The target was ribosomal protein S25 from Pyrodictiaceae, a component of the small (30S) ribosomal subunit. The site combined a helical face with neighbouring loops and a piece of strand, offering aromatic rings and several basic side chains.

The target sequence was: MSERSGHEYTAFIPESLYKRISREIRREKYVTPYMLSEKYDMTVSLAKQVLRRLEKEGIVELYAPNRRAPIYIVKEGK

The starting design, an 84-residue minibinder, was: SEEEEEFEEEDLLFEKEFKRKLREMFEALGIRLPPEEFERIFRRMLREFFRELDKKFDEPPTPEQFYEFEEKFFDRLYKKYKSQ

Predicted starting complex, target first:
């Protein structure tokens, strides 16, 4: 059994999950809080929090051509 | 506690605009819903919007593509609720 029954993370992100997200997101070209929420089974609120942390760390940045939309660009594929 | 409300709140301009558009659409169609039911539909439609966006665009959509996508999304929603 499993993989935790698909539990939704709501309050805090475990550091190991954050590290995994940081590594895996580098393969994406962009991400939204809603995509992150669905992919990693967390609330949209927590996904917004994770994206702000990733932005502070320089891994993502808000998509400048359309700042109205909550779309983040992944800064490196390197 | 107040940190949790802040994290959940959306404060995203797009989300506020999306909610306003959805409310205006229901008003135009004469659909009246309890506030709690409207909120559930709003949250569900936001998730569907971005799920469809993710399926349609491998690269981040340009402003013009995003606008057209949003317009088509609401047009489909309008037609769906008008026919009910």
């Amino acid at each position: 059994m499993s993989e935790r029954s698909g539990h939704e993370y709501t309050a805090f992100i475990p550091e190991s999950l954050y590290k995994r997200i940081s590594r895996e997101i580098r393969r994406e070209k962009y991400v939204t809080p809603y995509m992150l929420s669905e992919k990693y089974d967390m609330t949209v609120s927590l996904a917004k929090q994770v994206l702000r942390r990733l932005e502070k760390e320089g891994i993502v940045e808000l998509y400048a051509p359309n700042r109205r939309a909550p779309i983040y660009i992944v800064k490196e594929g390197k | 506690s107040e940190e949790e409300e802040e994290f959940e709140e959306e404060d995203l301009l797009f989300e506020k605009e999306f909610k306003r558009k959805l409310r205006e659409m229901f008003e135009a169609l004469g659909i009246r819903l309890p506030p709690e039911e409207f909120e559930r539909i709003f949250r569900r439609m936001l998730r569907e919007f971005f799920r469809e966006l993710d399926k349609k665009f491998d690269e981040p959509p340009t402003p013009e593509q995003f606008y057209e996508f949003e317009e088509k999304f609401f047009d489909r929603l309008y037609k769906k609720y008008k026919s009910q």

All structures and outcomes here were computed, with each effect judged by comparing predicted interfaces, and none was measured. Each variant changed residues of the binder and was compared with the incumbent, the best design up to that point.

L12T + L13P was predicted to tighten the binder's hold on the target. The smaller T12 still lay against target P70 but released target K48, which binder E9 now reached, while P13 grazed target R68. Proline often suits the start of a helix and may have steadied this turn. The variant became the incumbent.

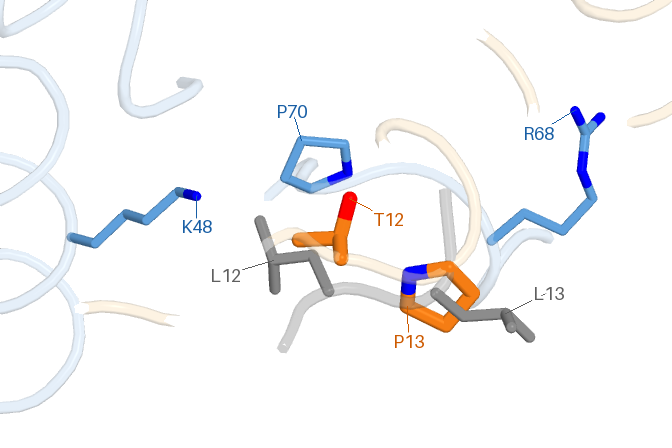
L12T + L13P near target K48, R68 and P70, with old side chains gray, new ones orange and target residues blue. These views use one predicted model apiece and draw its polar contacts as dashes; only those that persist from model to model count as bonds in the text.

Next came D11G + E15N + E59S + F66L, and the predicted outcome was a steep decline. No reliable pose emerged. Binder E15 and E59 had formed salt bridges with target K48 and K29, and F66 had rested on target I71, so several supports were altered together.

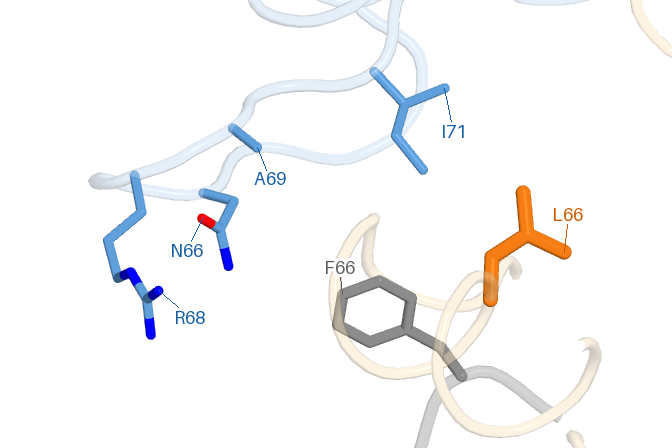
F66L beside target N66, R68, A69 and I71.

With F7E + E9G + E10L + D54K, the binder was predicted to bind far more strongly. In a shifted pose, E7 met target V44, G9 gave up a salt bridge to target R52, and L10 settled against target S45 while keeping the backbone hydrogen bond to target K48. Where D54 had touched target M35, K54 paired with target E28 and hydrogen-bonded to the target's Y30 backbone. Binder T12 also gained a bond to the target's R68 backbone. No single change could be credited, and all were carried into the new incumbent.

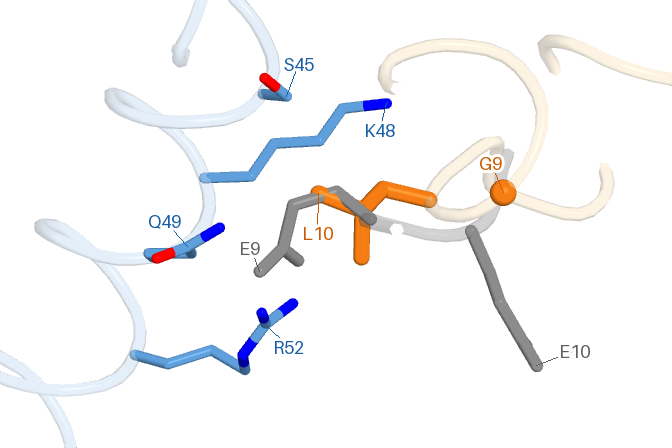
E10L + E9G near target S45, K48, Q49 and R52.

Modelling E7Y + P61I suggested severely impaired binding. The complex could not be placed with confidence. Binder E7 had lain against target V44, and P61 had hydrogen-bonded through its backbone to target Y63, perhaps helped by proline's rigidity.

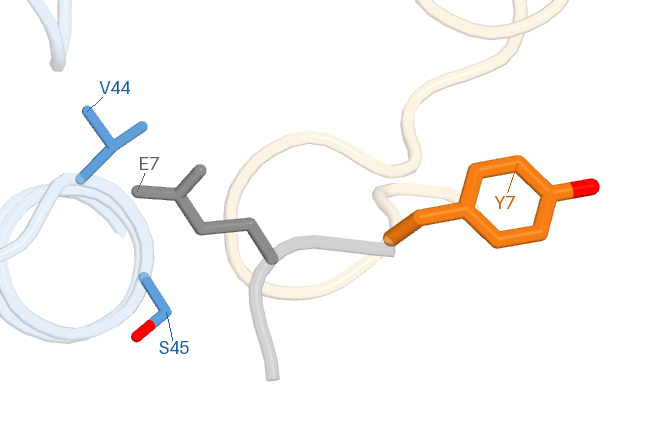
E7Y, superimposed near target V44 and S45.

E15R + F50M + F57M + P60E was a large predicted loss. The pose became uncertain. Arginine put a positive charge where binder E15 had paired with target K48, and glutamate replaced a proline nestled among target Y30, Y63 and I73; both were plausible mismatches.

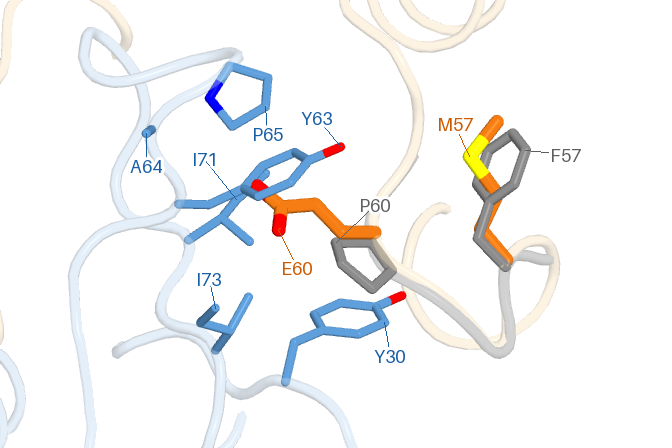
P60E + F57M, superimposed near target Y30, Y63, I71 and I73.

E3F + R43Y was expected to lower affinity. Phenylalanine removed a like-charge encounter with target E8 but also lost the contact with target T43, while binder position 43 engaged nothing with either residue. The added rings found no partner.

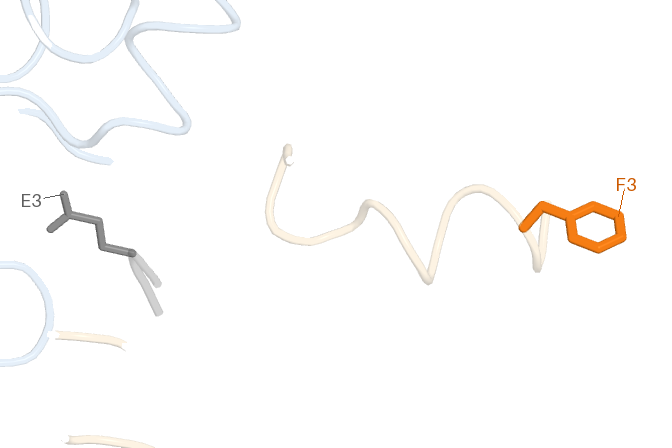
E3F, with no target residue close enough to be drawn.

L10W + T12Q loosened the modelled hold. The bulky W10 traded target S45 and K48 for Y34 and V44 as the pose moved. Q12 lost threonine's contacts with target R68 and P70, and binder P13 and F14 lost theirs with R68, suggesting that this stretch fitted larger residues poorly.

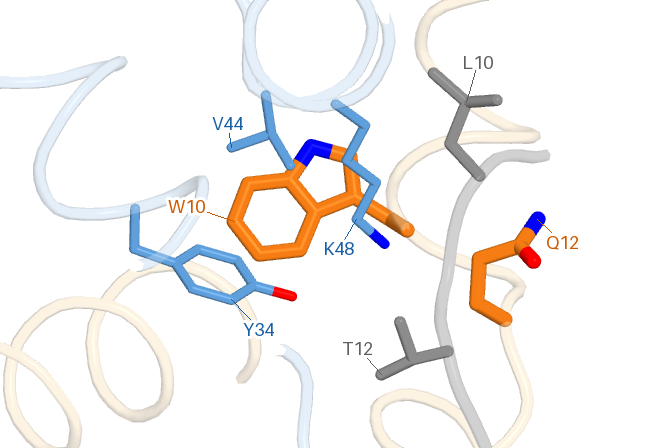
L10W + T12Q near target Y34, V44 and K48.

The binder then received E27R + T62S, with essentially no change in predicted binding. Its position 27 stayed clear of the target, and serine at 62 only brushed target Y63, as threonine had. The incumbent was kept.

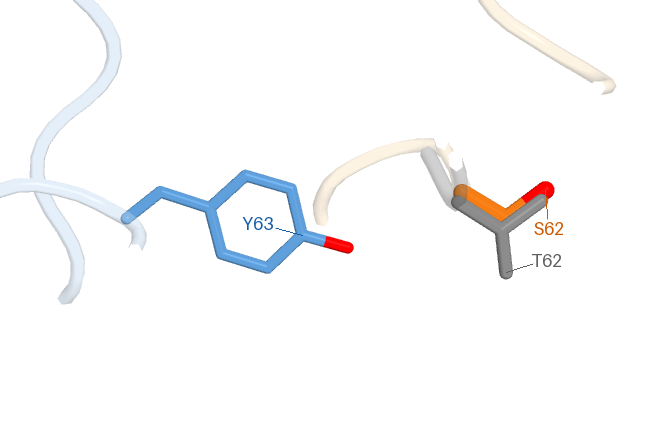
T62S beside target Y63.

Given E3I + E15A + R47N + F50L, the binder was expected to bind much less strongly. No dependable pose was found. Binder E15, R47 and F50 had all leaned on target Y34, so shortening them together probably stripped away that ring's cover.

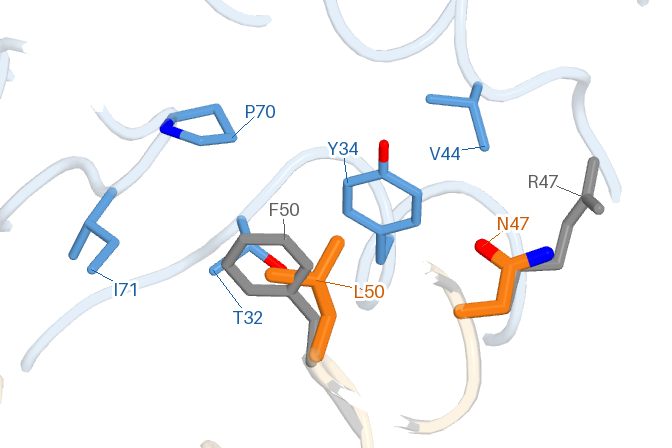
F50L + R47N, superimposed near target T32, Y34 and P70.

In the model, R47Y + R51Y + D58S + P61M appeared to impair binding greatly. Its placement was unresolved. The changes removed the binder's charged partners for target E38 and K29 and altered residues touching target Y34 and Y63, leaving the cause ambiguous.

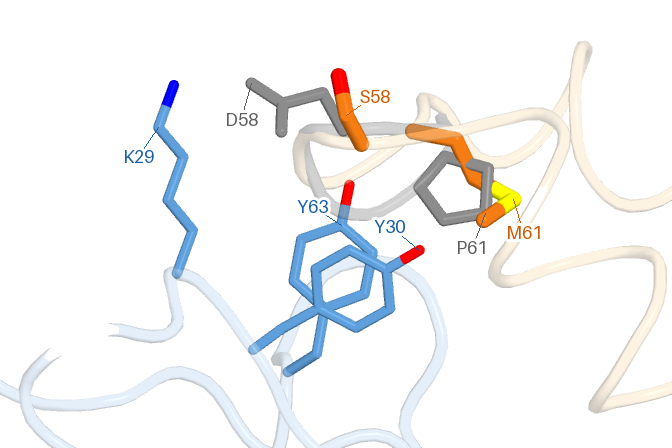
P61M + D58S, superimposed near target K29, Y30 and Y63.

E6R + E7D was a computed loss for binding. R6 lost glutamate's faint contacts with target T10 and S45. The shorter D7 hydrogen-bonded to the backbone of target V44 instead of packing against it, and binder L10 left target S45. The new bond apparently did not repay the lost packing.

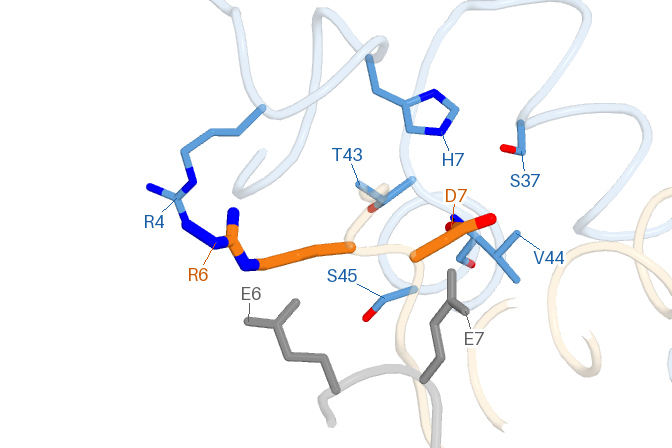
E7D + E6R near target T43, V44 and S45.

L10F + P13E + K56E + K79R was expected to lower affinity sharply. The pose shifted, F10 left target S45 and K48 for L62, and E13 lost proline's contact with target R68 despite its complementary charge. Binder T12 also disengaged, while binder positions 56 and 79 remained off the interface.

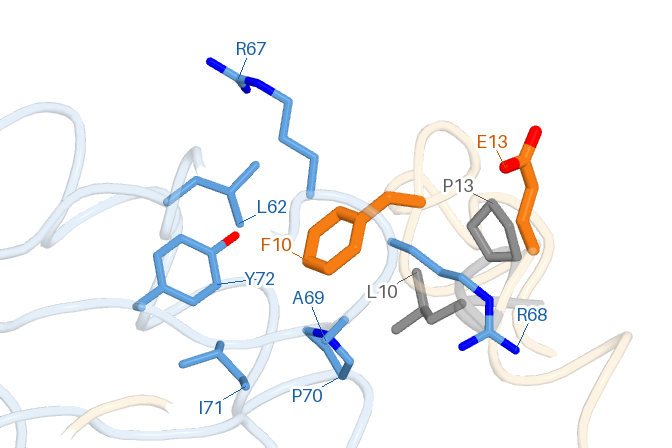
L10F + P13E near target L62, R68 and P70.

R51Y + P63V left the predicted hold about as it was. Y51 forfeited the salt bridge to target E38, while V63 stayed on target P65 and added N66. Either that bridge mattered little or the extra packing offset it. Neither change was retained.

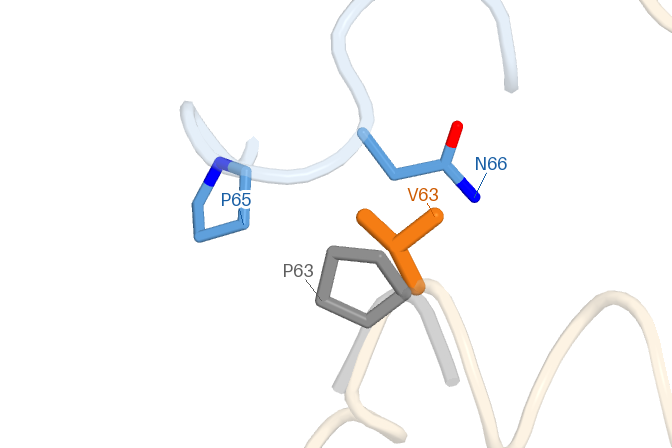
P63V beside target P65 and N66.

The next changes were E3Q + F14Y, and the computed outcome was a large decline. Q3 lost target T43. Y14 touched target A69 and P70 but lacked F14's backbone bond to R68, and binder T12 and P13 came away too. The added hydroxyl may have disturbed this closely fitted turn, although it was not tested alone.

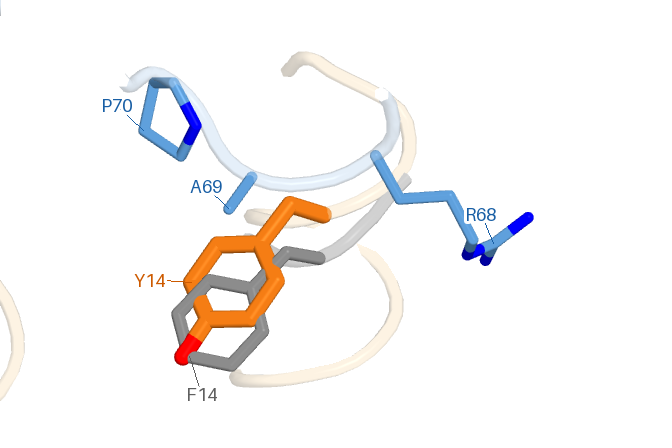
F14Y beside target R68, A69 and P70.

Carrying P13F + F50L + K54E + P63V, the binder was predicted to bind far less strongly. No trustworthy pose remained. Glutamate at 54 would have faced the like-charged target E28, and leucine offered less surface than F50 to target Y34 and P70. Either could have contributed, as could losing binder P13.

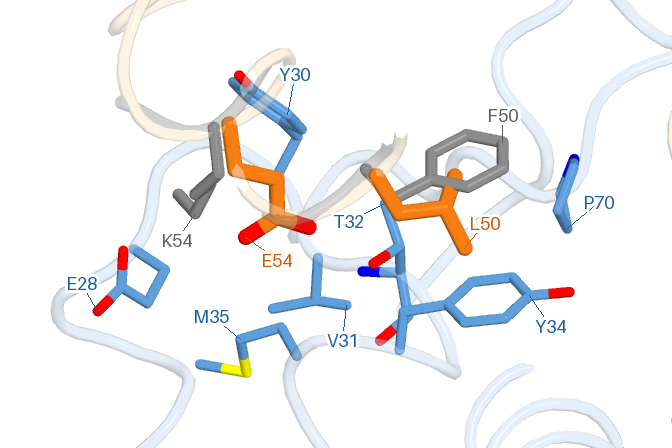
K54E + F50L, superimposed near target E28, Y30, Y34 and P70.

P13Q + D58E appeared to impair modelled binding. Q13 merely skimmed target R68, where proline had packed, and E58 no longer formed aspartate's salt bridge to target K29. Preserving charge had not preserved the pairing, presumably because side-chain length mattered too.

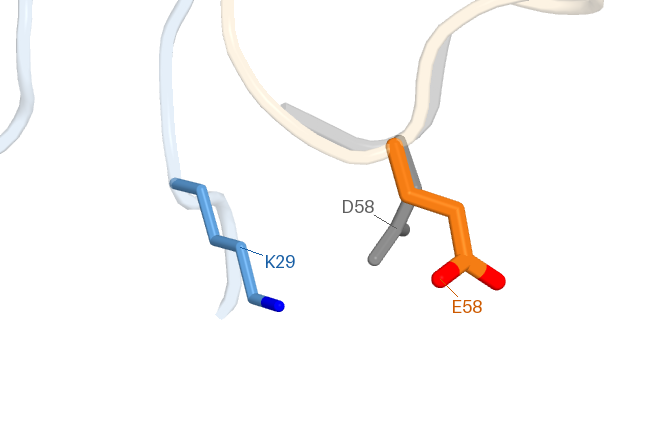
D58E beside target K29.

L10E + F66E was a heavy predicted loss. E10 kept the backbone bond to target K48 but lost S45. E66 left target I71 for a salt bridge with R68 and a bond to the A69 backbone, while the pose shifted and binder T12 and P13 lost their contacts. New polar interactions seemed a poor exchange for nonpolar packing.

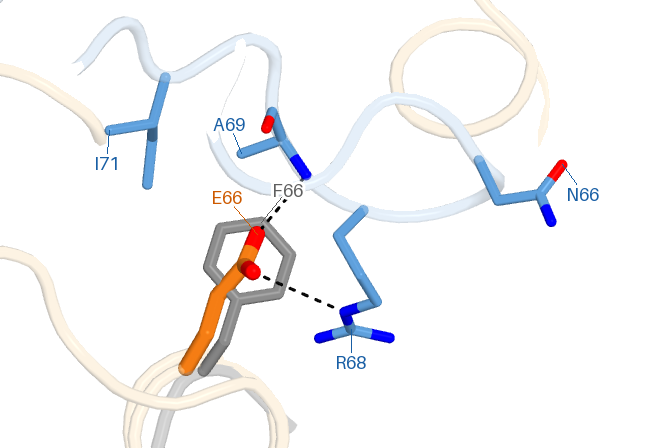
F66E near target N66, R68, A69 and I71.

T12N + P60L was expected to reduce affinity greatly. Both new residues kept their predecessors' partners, so their own contacts did not explain the result. Elsewhere, binder L10 lost target S45 and K48, and binder L53 lost target Y30, hinting at a subtler change in fit.

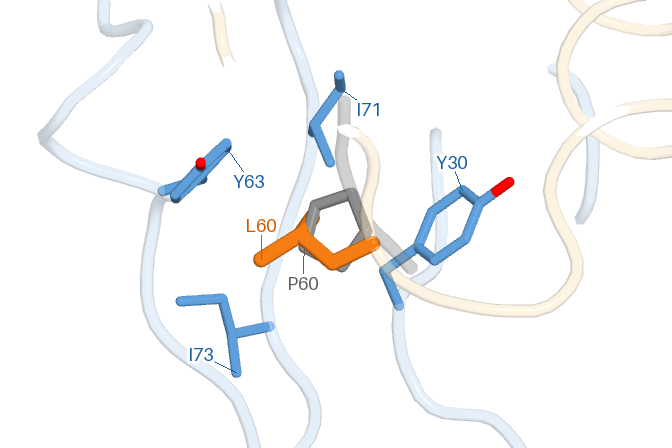
P60L among target Y30, Y63, I71 and I73.

L46M + K54Q left the modelled hold much the same. M46 covered target Y34 as leucine had. Q54 lost the salt bridge to target E28 but stayed on Y30, reached M35 and hydrogen-bonded to T32, suggesting that a long neutral polar residue could substitute. The incumbent stood.

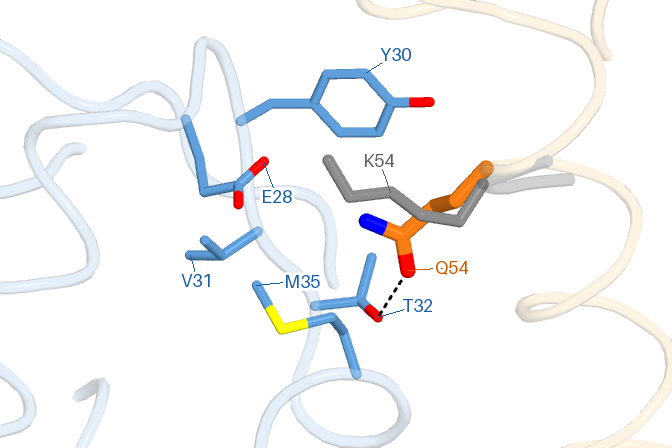
K54Q near target E28, Y30, T32 and M35.

The best design therefore combined L12T + L13P with F7E + E9G + E10L + D54K. It had a confidently modelled interface and was predicted to bind far better than the start.

Its sequence was: SEEEEEEEGLDTPFEKEFKRKLREMFEALGIRLPPEEFERIFRRMLREFFRELKKKFDEPPTPEQFYEFEEKFFDRLYKKYKSQ

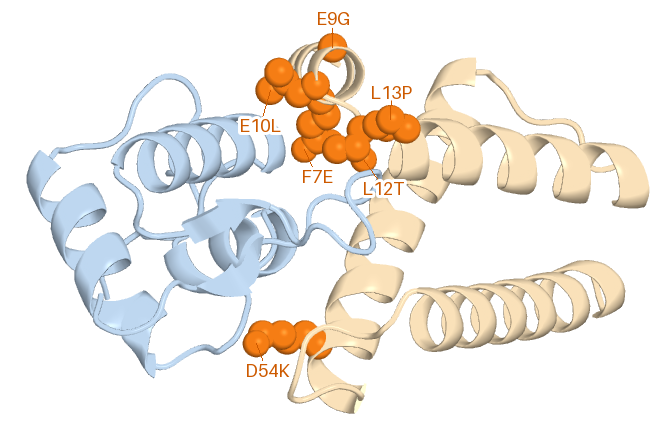
The final complex, with the target pale blue, the binder pale orange and side chains that differ from the start as orange spheres.

Because changes always came in groups, the preferences at individual positions remained inferences. The predictions favored a compact binder turn against target R68 to P70, with threonine at 12, proline at 13 and phenylalanine at 14. Just before it, they favored glutamate at 7 against target V44 and leucine at 10 against target S45, over aromatic or charged replacements at 10.

Around target Y34, the favored binder had an acidic E15 that also reached target K48, an aromatic F50 and a flexible nonpolar residue at 46. Near target K29, Y30 and Y63, it had lysine or glutamine at 54, acidic D58 and E59, and prolines at 60 and 61, with F66 covering target I71. Binder positions 27, 51, 62 and 63 tolerated the substitutions seen in the neutral variants. The predictions argued against reversing charge at 15 or 54, enlarging residues in the turn, replacing the prolines at 13, 60 and 61, and trading nonpolar packing for new polar contacts.